# Fitting a minibinder to a DUF5348 protein

An arginine projects from a strand of the target, a DUF5348 domain-containing protein from Alicyclobacillus. It offers a charged tip for polar bonds and a long stem for packing, and it shares the site with several aromatic rings.

Target sequence: MDGGEWLMKGHLEFSPLFGRWYFMNEETECPLHCGYAVELRVGDRYYPGRMEFCDEGWYVILQEDPRRRVSFVLKRKCTYAARLPW

Starting minibinder, 93 residues: NDKEFIKEVIKGIKEIIEEIEEFRKENPSNKMKNLFFIKVFSKFEKLLKELYKYNPELVEKVAKAYRKFIQKPIEDYDDLKDFLRKVIKILEN

Predicted complex (target, then binder):
């Protein structure tokens, strides 16, 4: 889904008040919820993933296969380059 | 004053509840439902941000309940409406 019709570049930022991540760029501020698709930049590449809350923390699930699950922990004080595929 | 802003926030939340009732009647697709829920969260959070300027302690009380509510997938319109009604009760006290 790289470069989809609704693909927008921006970053993820945490809101301590509401306890959730937002997708942000110059024009939009979009609250993200569990199960929402997001593309996360890790290193020099964007990876498709899904937002998830578990064990008191937020994650992006990069690989859904239960035998090879890959998740990326979102640290509240960091921002992450991201794209919305929707 | 605080009372007037609280009344405006309650009115805004009641309008969101009406929008939810109208939206569900149209049998929306999952994609449309996800976009609609983003709109609901955005409207709700905007109301709270404005109230925060006048009564941050009340907003923090609501936000505490909200943080727990959004820690799971929200797919049920009734759960969303029930949460919003809970917020109205918090704001009325």
């Amino acid at each position: 889904m790289d470069g989809g019709e609704w693909l927008m570049k921006g970053h993820l930022e945490f809101s301590p008040l509401f306890g959730r991540w937002y997708f942000m760029n110059e024009e939009t501020e979009c609250p993200l919820h569990c199960g929402y698709a997001v593309e996360l930049r890790v290193g020099d590449r964007y990876y498709p993933g899904r937002m998830e809350f578990c064990d008191e923390g937020w994650y992006v699930i990069l690989q859904e296969d239960p035998r090879r699950r890959v998740s990326f922990v979102l640290k509240r004080k960091c921002t992450y380059a991201a794209r919305l595929p929707w | 004053n605080d009372k007037e802003f609280i009344k405006e926030v309650i009115k805004g939340i009641k309008e969101i509840i009406e929008e939810i009732e109208e939206f569900r009647k149209e049998n929306p697709s999952n994609k449309m439902k996800n976009l609609f829920f983003i709109k609901v969260f955005s409207k709700f959070e905007k109301l709270l941000k404005e109230l925060y300027k006048y009564n941050p302690e009340l907003v923090e009380k609501v936000a505490k309940a909200y943080r727990k509510f959004i820690q799971k997938p929200i797919e049920d319109y009734d759960d969303l409406k029930d949460f919003l009604r809970k917020v109205i009760k918090i704001l009325e006290n």

The arginine is target R20, and the binder meets the surrounding surface with helix 2, helix 3 and the loop that follows. All structures here are models, and the effects on binding are predictions that no experiment has checked. Every mutation is in the binder, and each variant is built on and compared with the baseline, the best design so far.

## The helices and the adjoining loop

Problem. In helix 2, I38 packs against target C30, P31, Y36 and W86, and S42 grazes target P31. In helix 3, R67 hydrogen-bonds to the backbone of target L17 and touches target F18 and G19. What do I38V, S42G and R67T do together?

Solution. The variant comes out behind in the prediction, with no reliable pose. Each side chain shrinks, so lost contact is plausible, but no single mutation can be blamed.

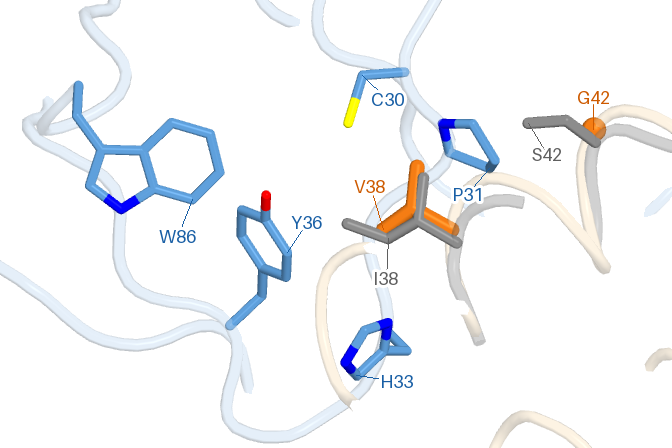
I38V and S42G, with old side chains in gray, new ones in orange, and target C30, P31, H33, Y36 and W86 in blue. Only one of the repeated predictions is pictured each time, with dashes for its possible hydrogen bonds; the text counts only contacts that most of the models share.

Problem. I70 in helix 3 rests on target R20 and H33. How does I70V fare?

Solution. It is predicted to be harmless, and the baseline stays. Valine keeps target R20 but loses H33, perhaps offset by new packing elsewhere on target Y22 and W86.

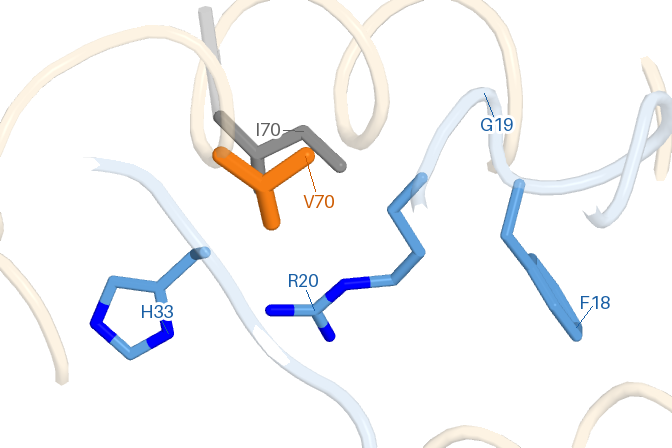
I70V beside target F18, G19, R20 and H33.

Problem. N34 in helix 2 touches target Y36 and bonds to it through its backbone, while the backbone of loop residue K72 bonds to target H33. What follows from N34H, I70Y and K72R?

Solution. A predicted loss follows, and the pose is uncertain. Tyrosine may crowd the space by target R20 and H33, though its effect is not isolated.

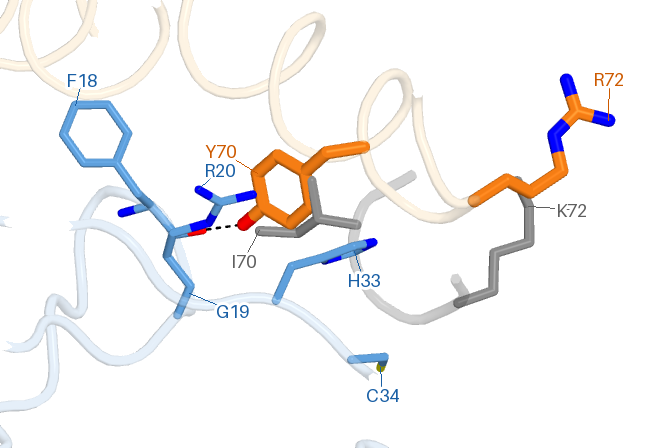
I70Y and K72R near target R20, H33 and C34.

Problem. E45 in helix 2 forms a salt bridge with target R20, hydrogen-bonds to target Y22 and touches target F18. Loop residue P73 lies against target C34. What about E45Q, R67A and P73S?

Solution. The set is predicted to be harmful. Removing charged partners from the interface could matter, but there is no dependable pose to support this.

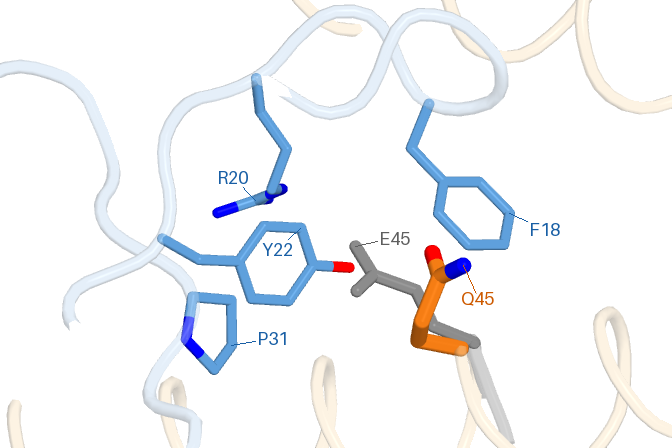
E45Q laid onto the earlier design's pose, with target F18, R20, Y22 and P31.

## The edges at target W86 and F53

Problem. L35 in helix 2 only brushes target W86. What does L35F change?

Solution. The prediction is about level. The ring makes hardly any contact either, which suggests a peripheral position.

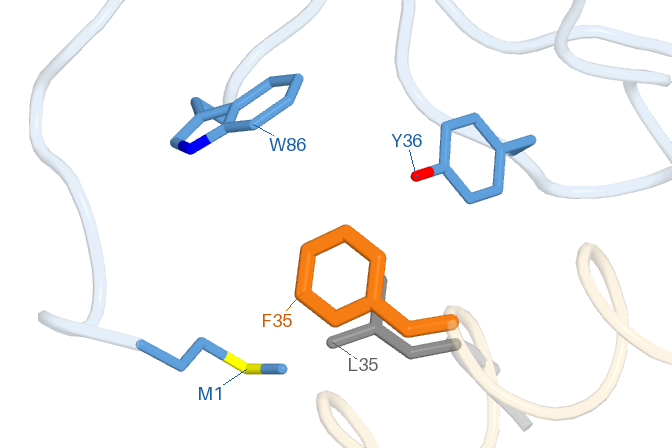
L35F with target M1, Y36 and W86.

Problem. Q71, at the end of helix 3, leans on target F53. How does Q71G compare?

Solution. It comes out behind in the prediction. Glycine scarcely reaches the ring, so the likely cost is lost packing, possibly along with a looser helix end.

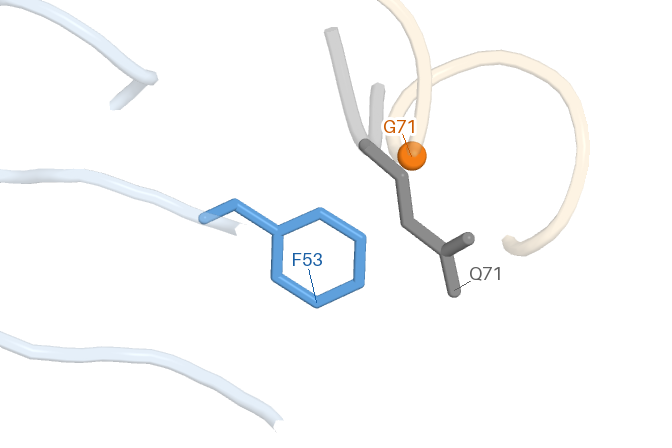
Q71G opposite target F53.

## The surface around target P31 and Y22

Problem. I38 sits against the patch containing target P31 and Y36, while E60 and A63 in helix 3 skim target L17. What is the effect of I38L, E60D and A63S?

Solution. The predicted loss is large, and no trustworthy pose emerges. Leucine may fit differently, and aspartate and serine generally favor helices less than the residues they replace, but the causes cannot be separated.

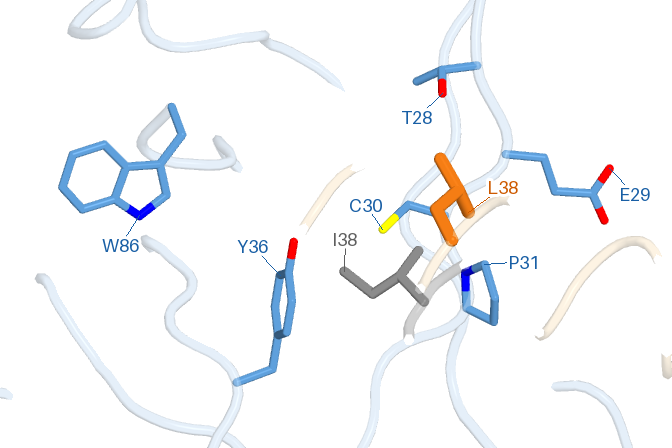
I38L near target C30, P31, Y36 and W86.

Problem. E45 lies among target F18, R20 and Y22. What happens with E45W?

Solution. The variant falls far behind in the prediction, without a settled pose. A bulky indole probably fits poorly here, and it cannot accept the hydrogen bonds that a carboxylate can.

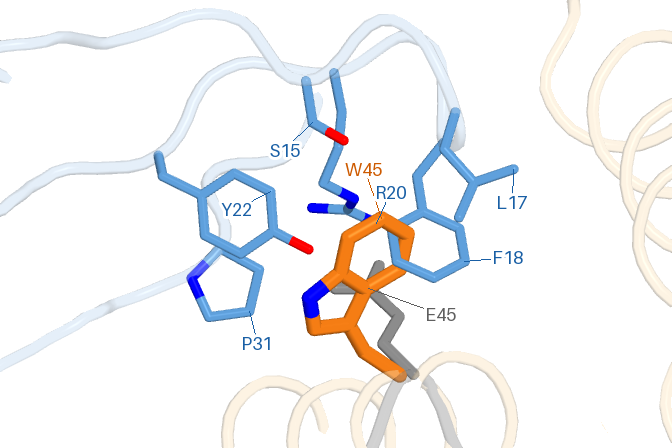
E45W laid onto the earlier design's pose, among target F18, R20, Y22 and P31.

Problem. F37 in helix 2 grazes target Y36, E45 bonds to target R20 and Y22, and I70 touches target R20 and H33. How do F37Y, E45D and I70V fare?

Solution. They are predicted to be helpful, and all three enter the baseline. Y37 packs against target H33, to which binder N34 now hydrogen-bonds. D45 gives up the salt bridge but keeps the bond to target Y22, and V70 stays on target R20. Since I70V alone is neutral, the gain probably involves one or both of the other mutations.

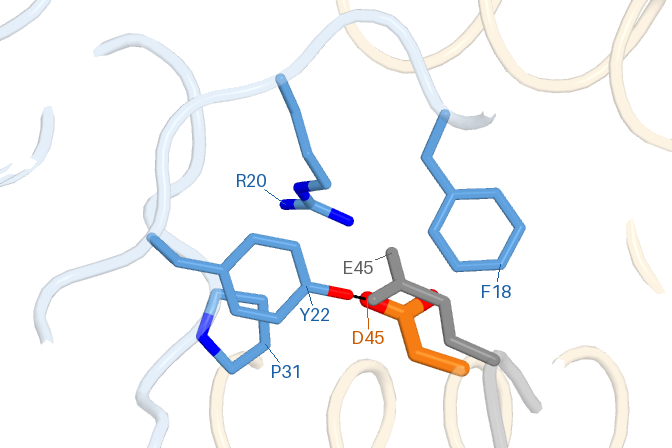
E45D with target F18, R20, Y22 and P31.

## The loop carrying target F18

Problem. In helix 2, K49 touches target F18 and pairs with target E29. N34 contacts target H33 and Y36, and L35 brushes that tyrosine. What do N34Q, L35M and K49R do?

Solution. The prediction hardly moves, and none is kept. Q34 bonds to the backbone of target A37, M35 reaches target W86, and R49 adds a bond to target Y22. Losses, including position 34's bond to target H33, may cancel these additions.

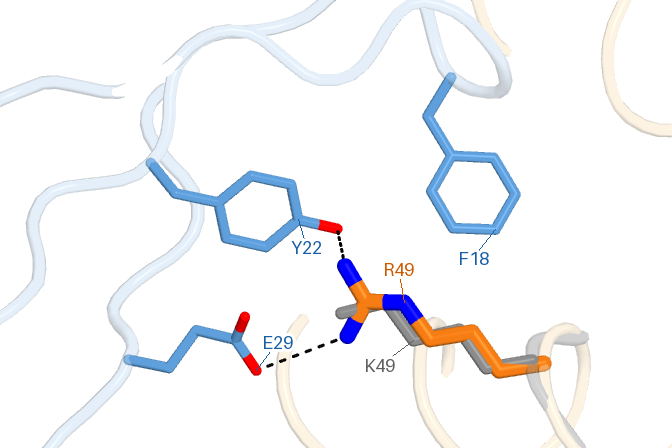
K49R beside target F18, Y22 and E29.

Problem. R67 now hydrogen-bonds to the backbone of target P16 and L17 and lies against target F18. What does R67F do?

Solution. It is predicted to be very harmful. The ring rests on target G19, and binder N34 loses its bond to target H33. Phenylalanine's side chain cannot donate hydrogen bonds to the loop's backbone, a likely reason for the loss.

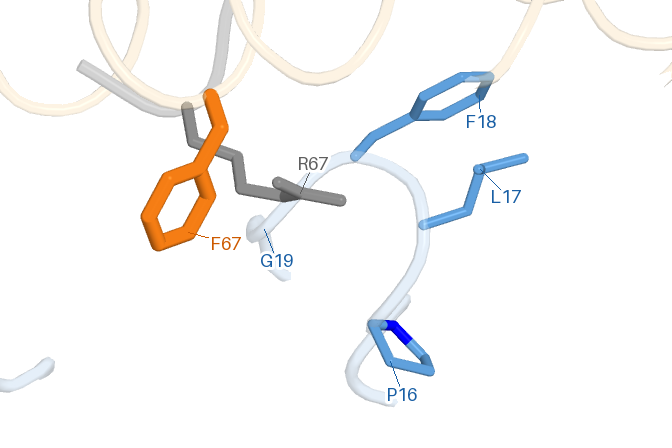
R67F along target P16, L17, F18 and G19.

## Target R20, Y22 and H33

Problem. F41 in helix 2 covers target R20, P31 and H33. How does F41D compare?

Solution. It comes out far ahead in the prediction and becomes the baseline. D41 forms a salt bridge with target R20 and hydrogen-bonds to target H33 and Y36, while binder N34 loses its contacts. These polar groups apparently suit a carboxylate better than a nonpolar ring, perhaps especially now that binder position 45 no longer pairs with the arginine.

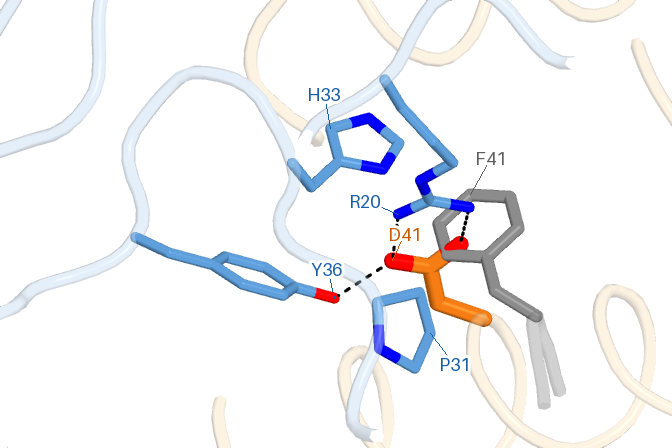
F41D among target R20, P31, H33 and Y36.

Problem. D45 hydrogen-bonds to target Y22 and sits against it and target P31. What comes of D45L?

Solution. The result is a large predicted loss. Leucine touches target F18, Y22 and P31 but cannot make the hydrogen bond, and binder D41 loses its bond to target Y36. Extra packing seems a poor substitute.

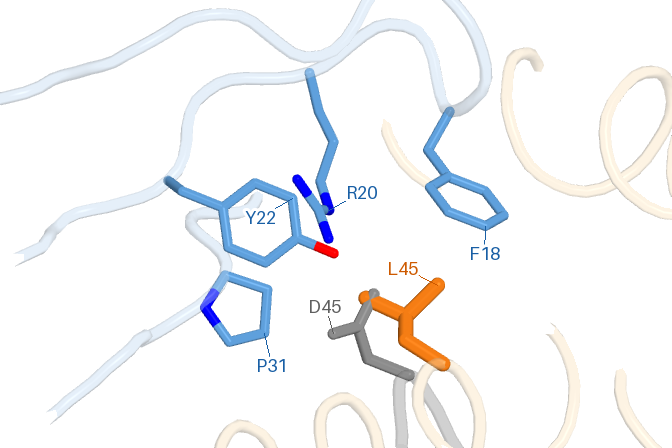
D45L with target F18, R20, Y22 and P31.

Problem. K49 now bonds to target Y22 and E29. V70 touches target R20, H33 and W58 and shares a backbone hydrogen bond with target C34. What if K49L and V70G accompany D45L?

Solution. This variant also lands far behind in the prediction. The pose shifts, both leucines touch target F18, G70 makes little contact, and binder D41 loses its bonds to target H33 and Y36. D45L alone is very costly, so the other mutations' share is unknown.

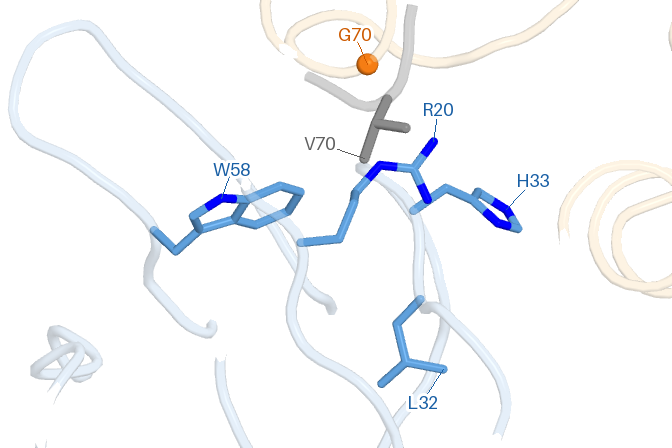
V70G near target R20, L32, H33 and W58.

Problem. In the current baseline, Y37 only skims target Y36. What does Y37L do?

Solution. It is predicted to be very harmful. Leucine skims the same residue, so direct contacts do not explain the result. The effect may be indirect, since binder D41 stops packing against target H33, and binder V70 against target W58.

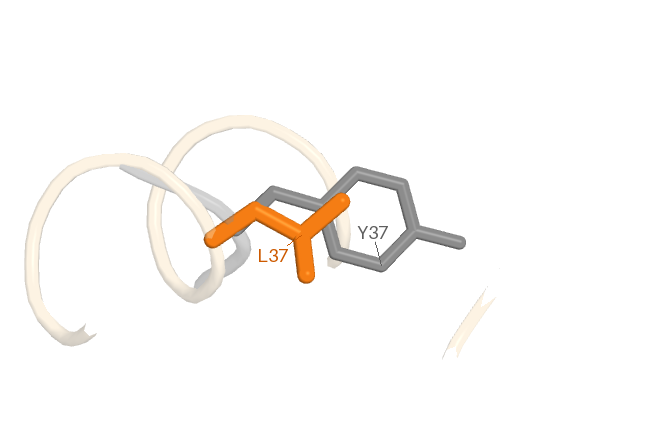
Y37L, with no target residue near enough to draw.

Problem. D45 contacts target Y22 and P31. How does D45A fare?

Solution. It comes out behind in the prediction, though less severely than D45L. Alanine keeps only target P31. Both substitutions forfeit the bond to target Y22, and leucine's bulk may add a further penalty.

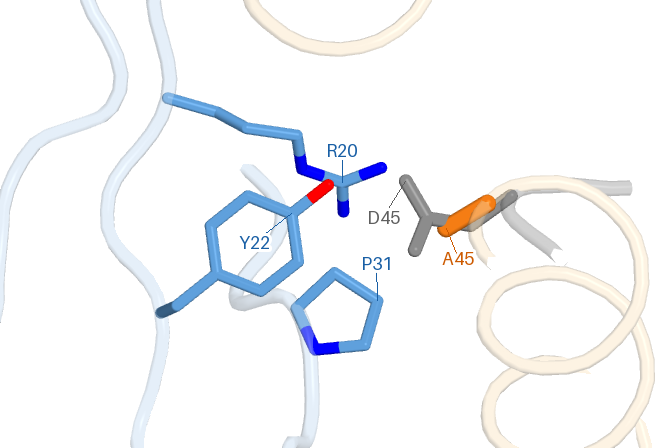
D45A beside target R20, Y22 and P31.

## The early turns of helix 2

Problem. K31 has no consistent contact with the target. What is the effect of K31R?

Solution. It is predicted to be harmless, and the baseline stays. Arginine preserves the charge and likewise finds no lasting partner.

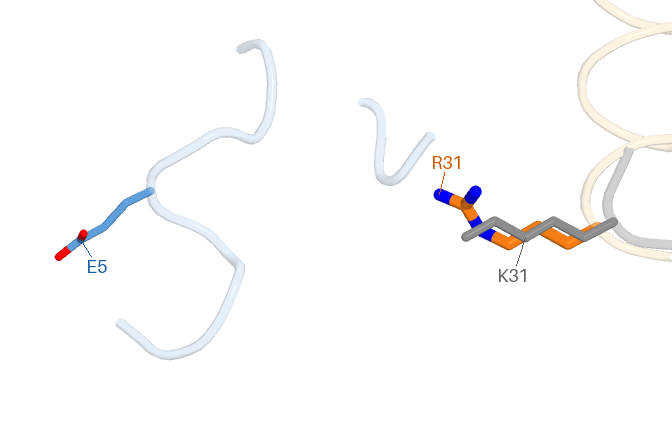
K31R with target E5.

Problem. I38 rests on target Y36 and W86, and the backbone of K72 bonds to target H33. What happens when I38V and K72T join K31R?

Solution. The prediction is essentially unchanged, and none is adopted. Valine reaches the same rings, and T72 keeps the backbone bond, which plausibly explains the tolerance.

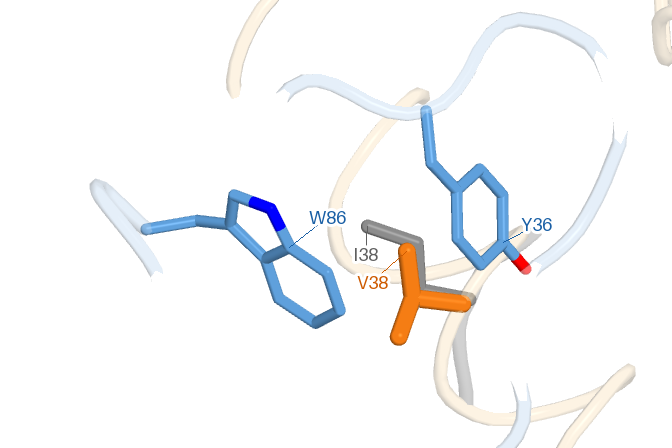
I38V against target Y36 and W86.

Problem. N34 no longer has a steady partner on the target. What does N34T change?

Solution. There is no clear predicted gain or loss, so the baseline stands. Threonine also makes no stable contact, probably leaving the interface undisturbed.

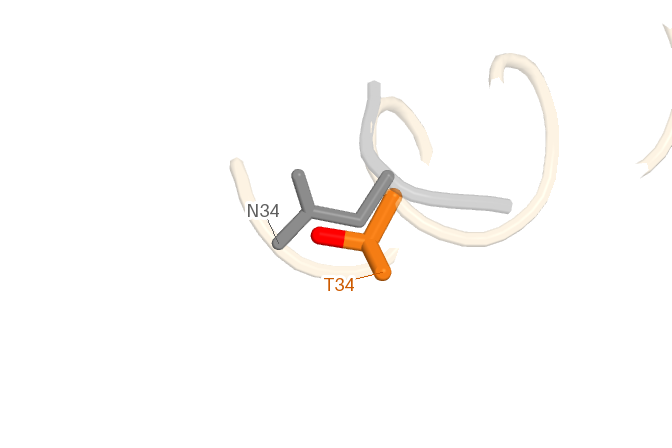
N34T, with no target residue close enough to show.

## The whole interface

The best design carries F37Y, F41D, E45D and I70V. It comes out far ahead of the start in the prediction, with a confidently modelled interface.

Final sequence: NDKEFIKEVIKGIKEIIEEIEEFRKENPSNKMKNLFYIKVDSKFDKLLKELYKYNPELVEKVAKAYRKFVQKPIEDYDDLKDFLRKVIKILEN

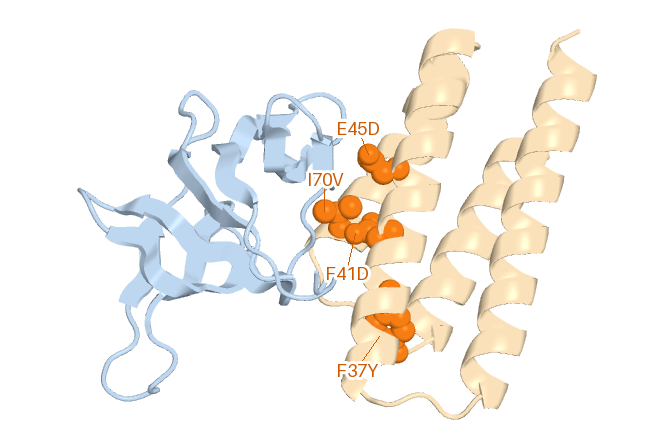
The final complex, with the target in pale blue, the binder in pale orange and side chains that differ from the start as orange spheres.

The predictions favor short acidic side chains in the middle of binder helix 2: D41 to meet target R20, H33 and Y36, and D45 to bond with target Y22. Beside them, binder K49 pairs with target E29, while binder L48, Y52 and Y66 pack around target F18. At binder position 38, isoleucine or valine serves against target Y36 and W86 in the final background.

They also favor tyrosine over leucine at binder position 37, for unclear reasons, and a side chain at 71 that reaches target F53. Valine fits at 70, where the neighboring binder backbone bonds to target H33. Keeping binder R67 looks prudent, since every variant replacing it falls behind, although in the final model it only packs against target G19.

The changes to avoid, by these predictions, are nonpolar side chains at binder position 45, especially bulky ones, phenylalanine at 41 or 67, and glycine at 71. The substitutions tried alone at 31, 34 and 35 make little predicted difference.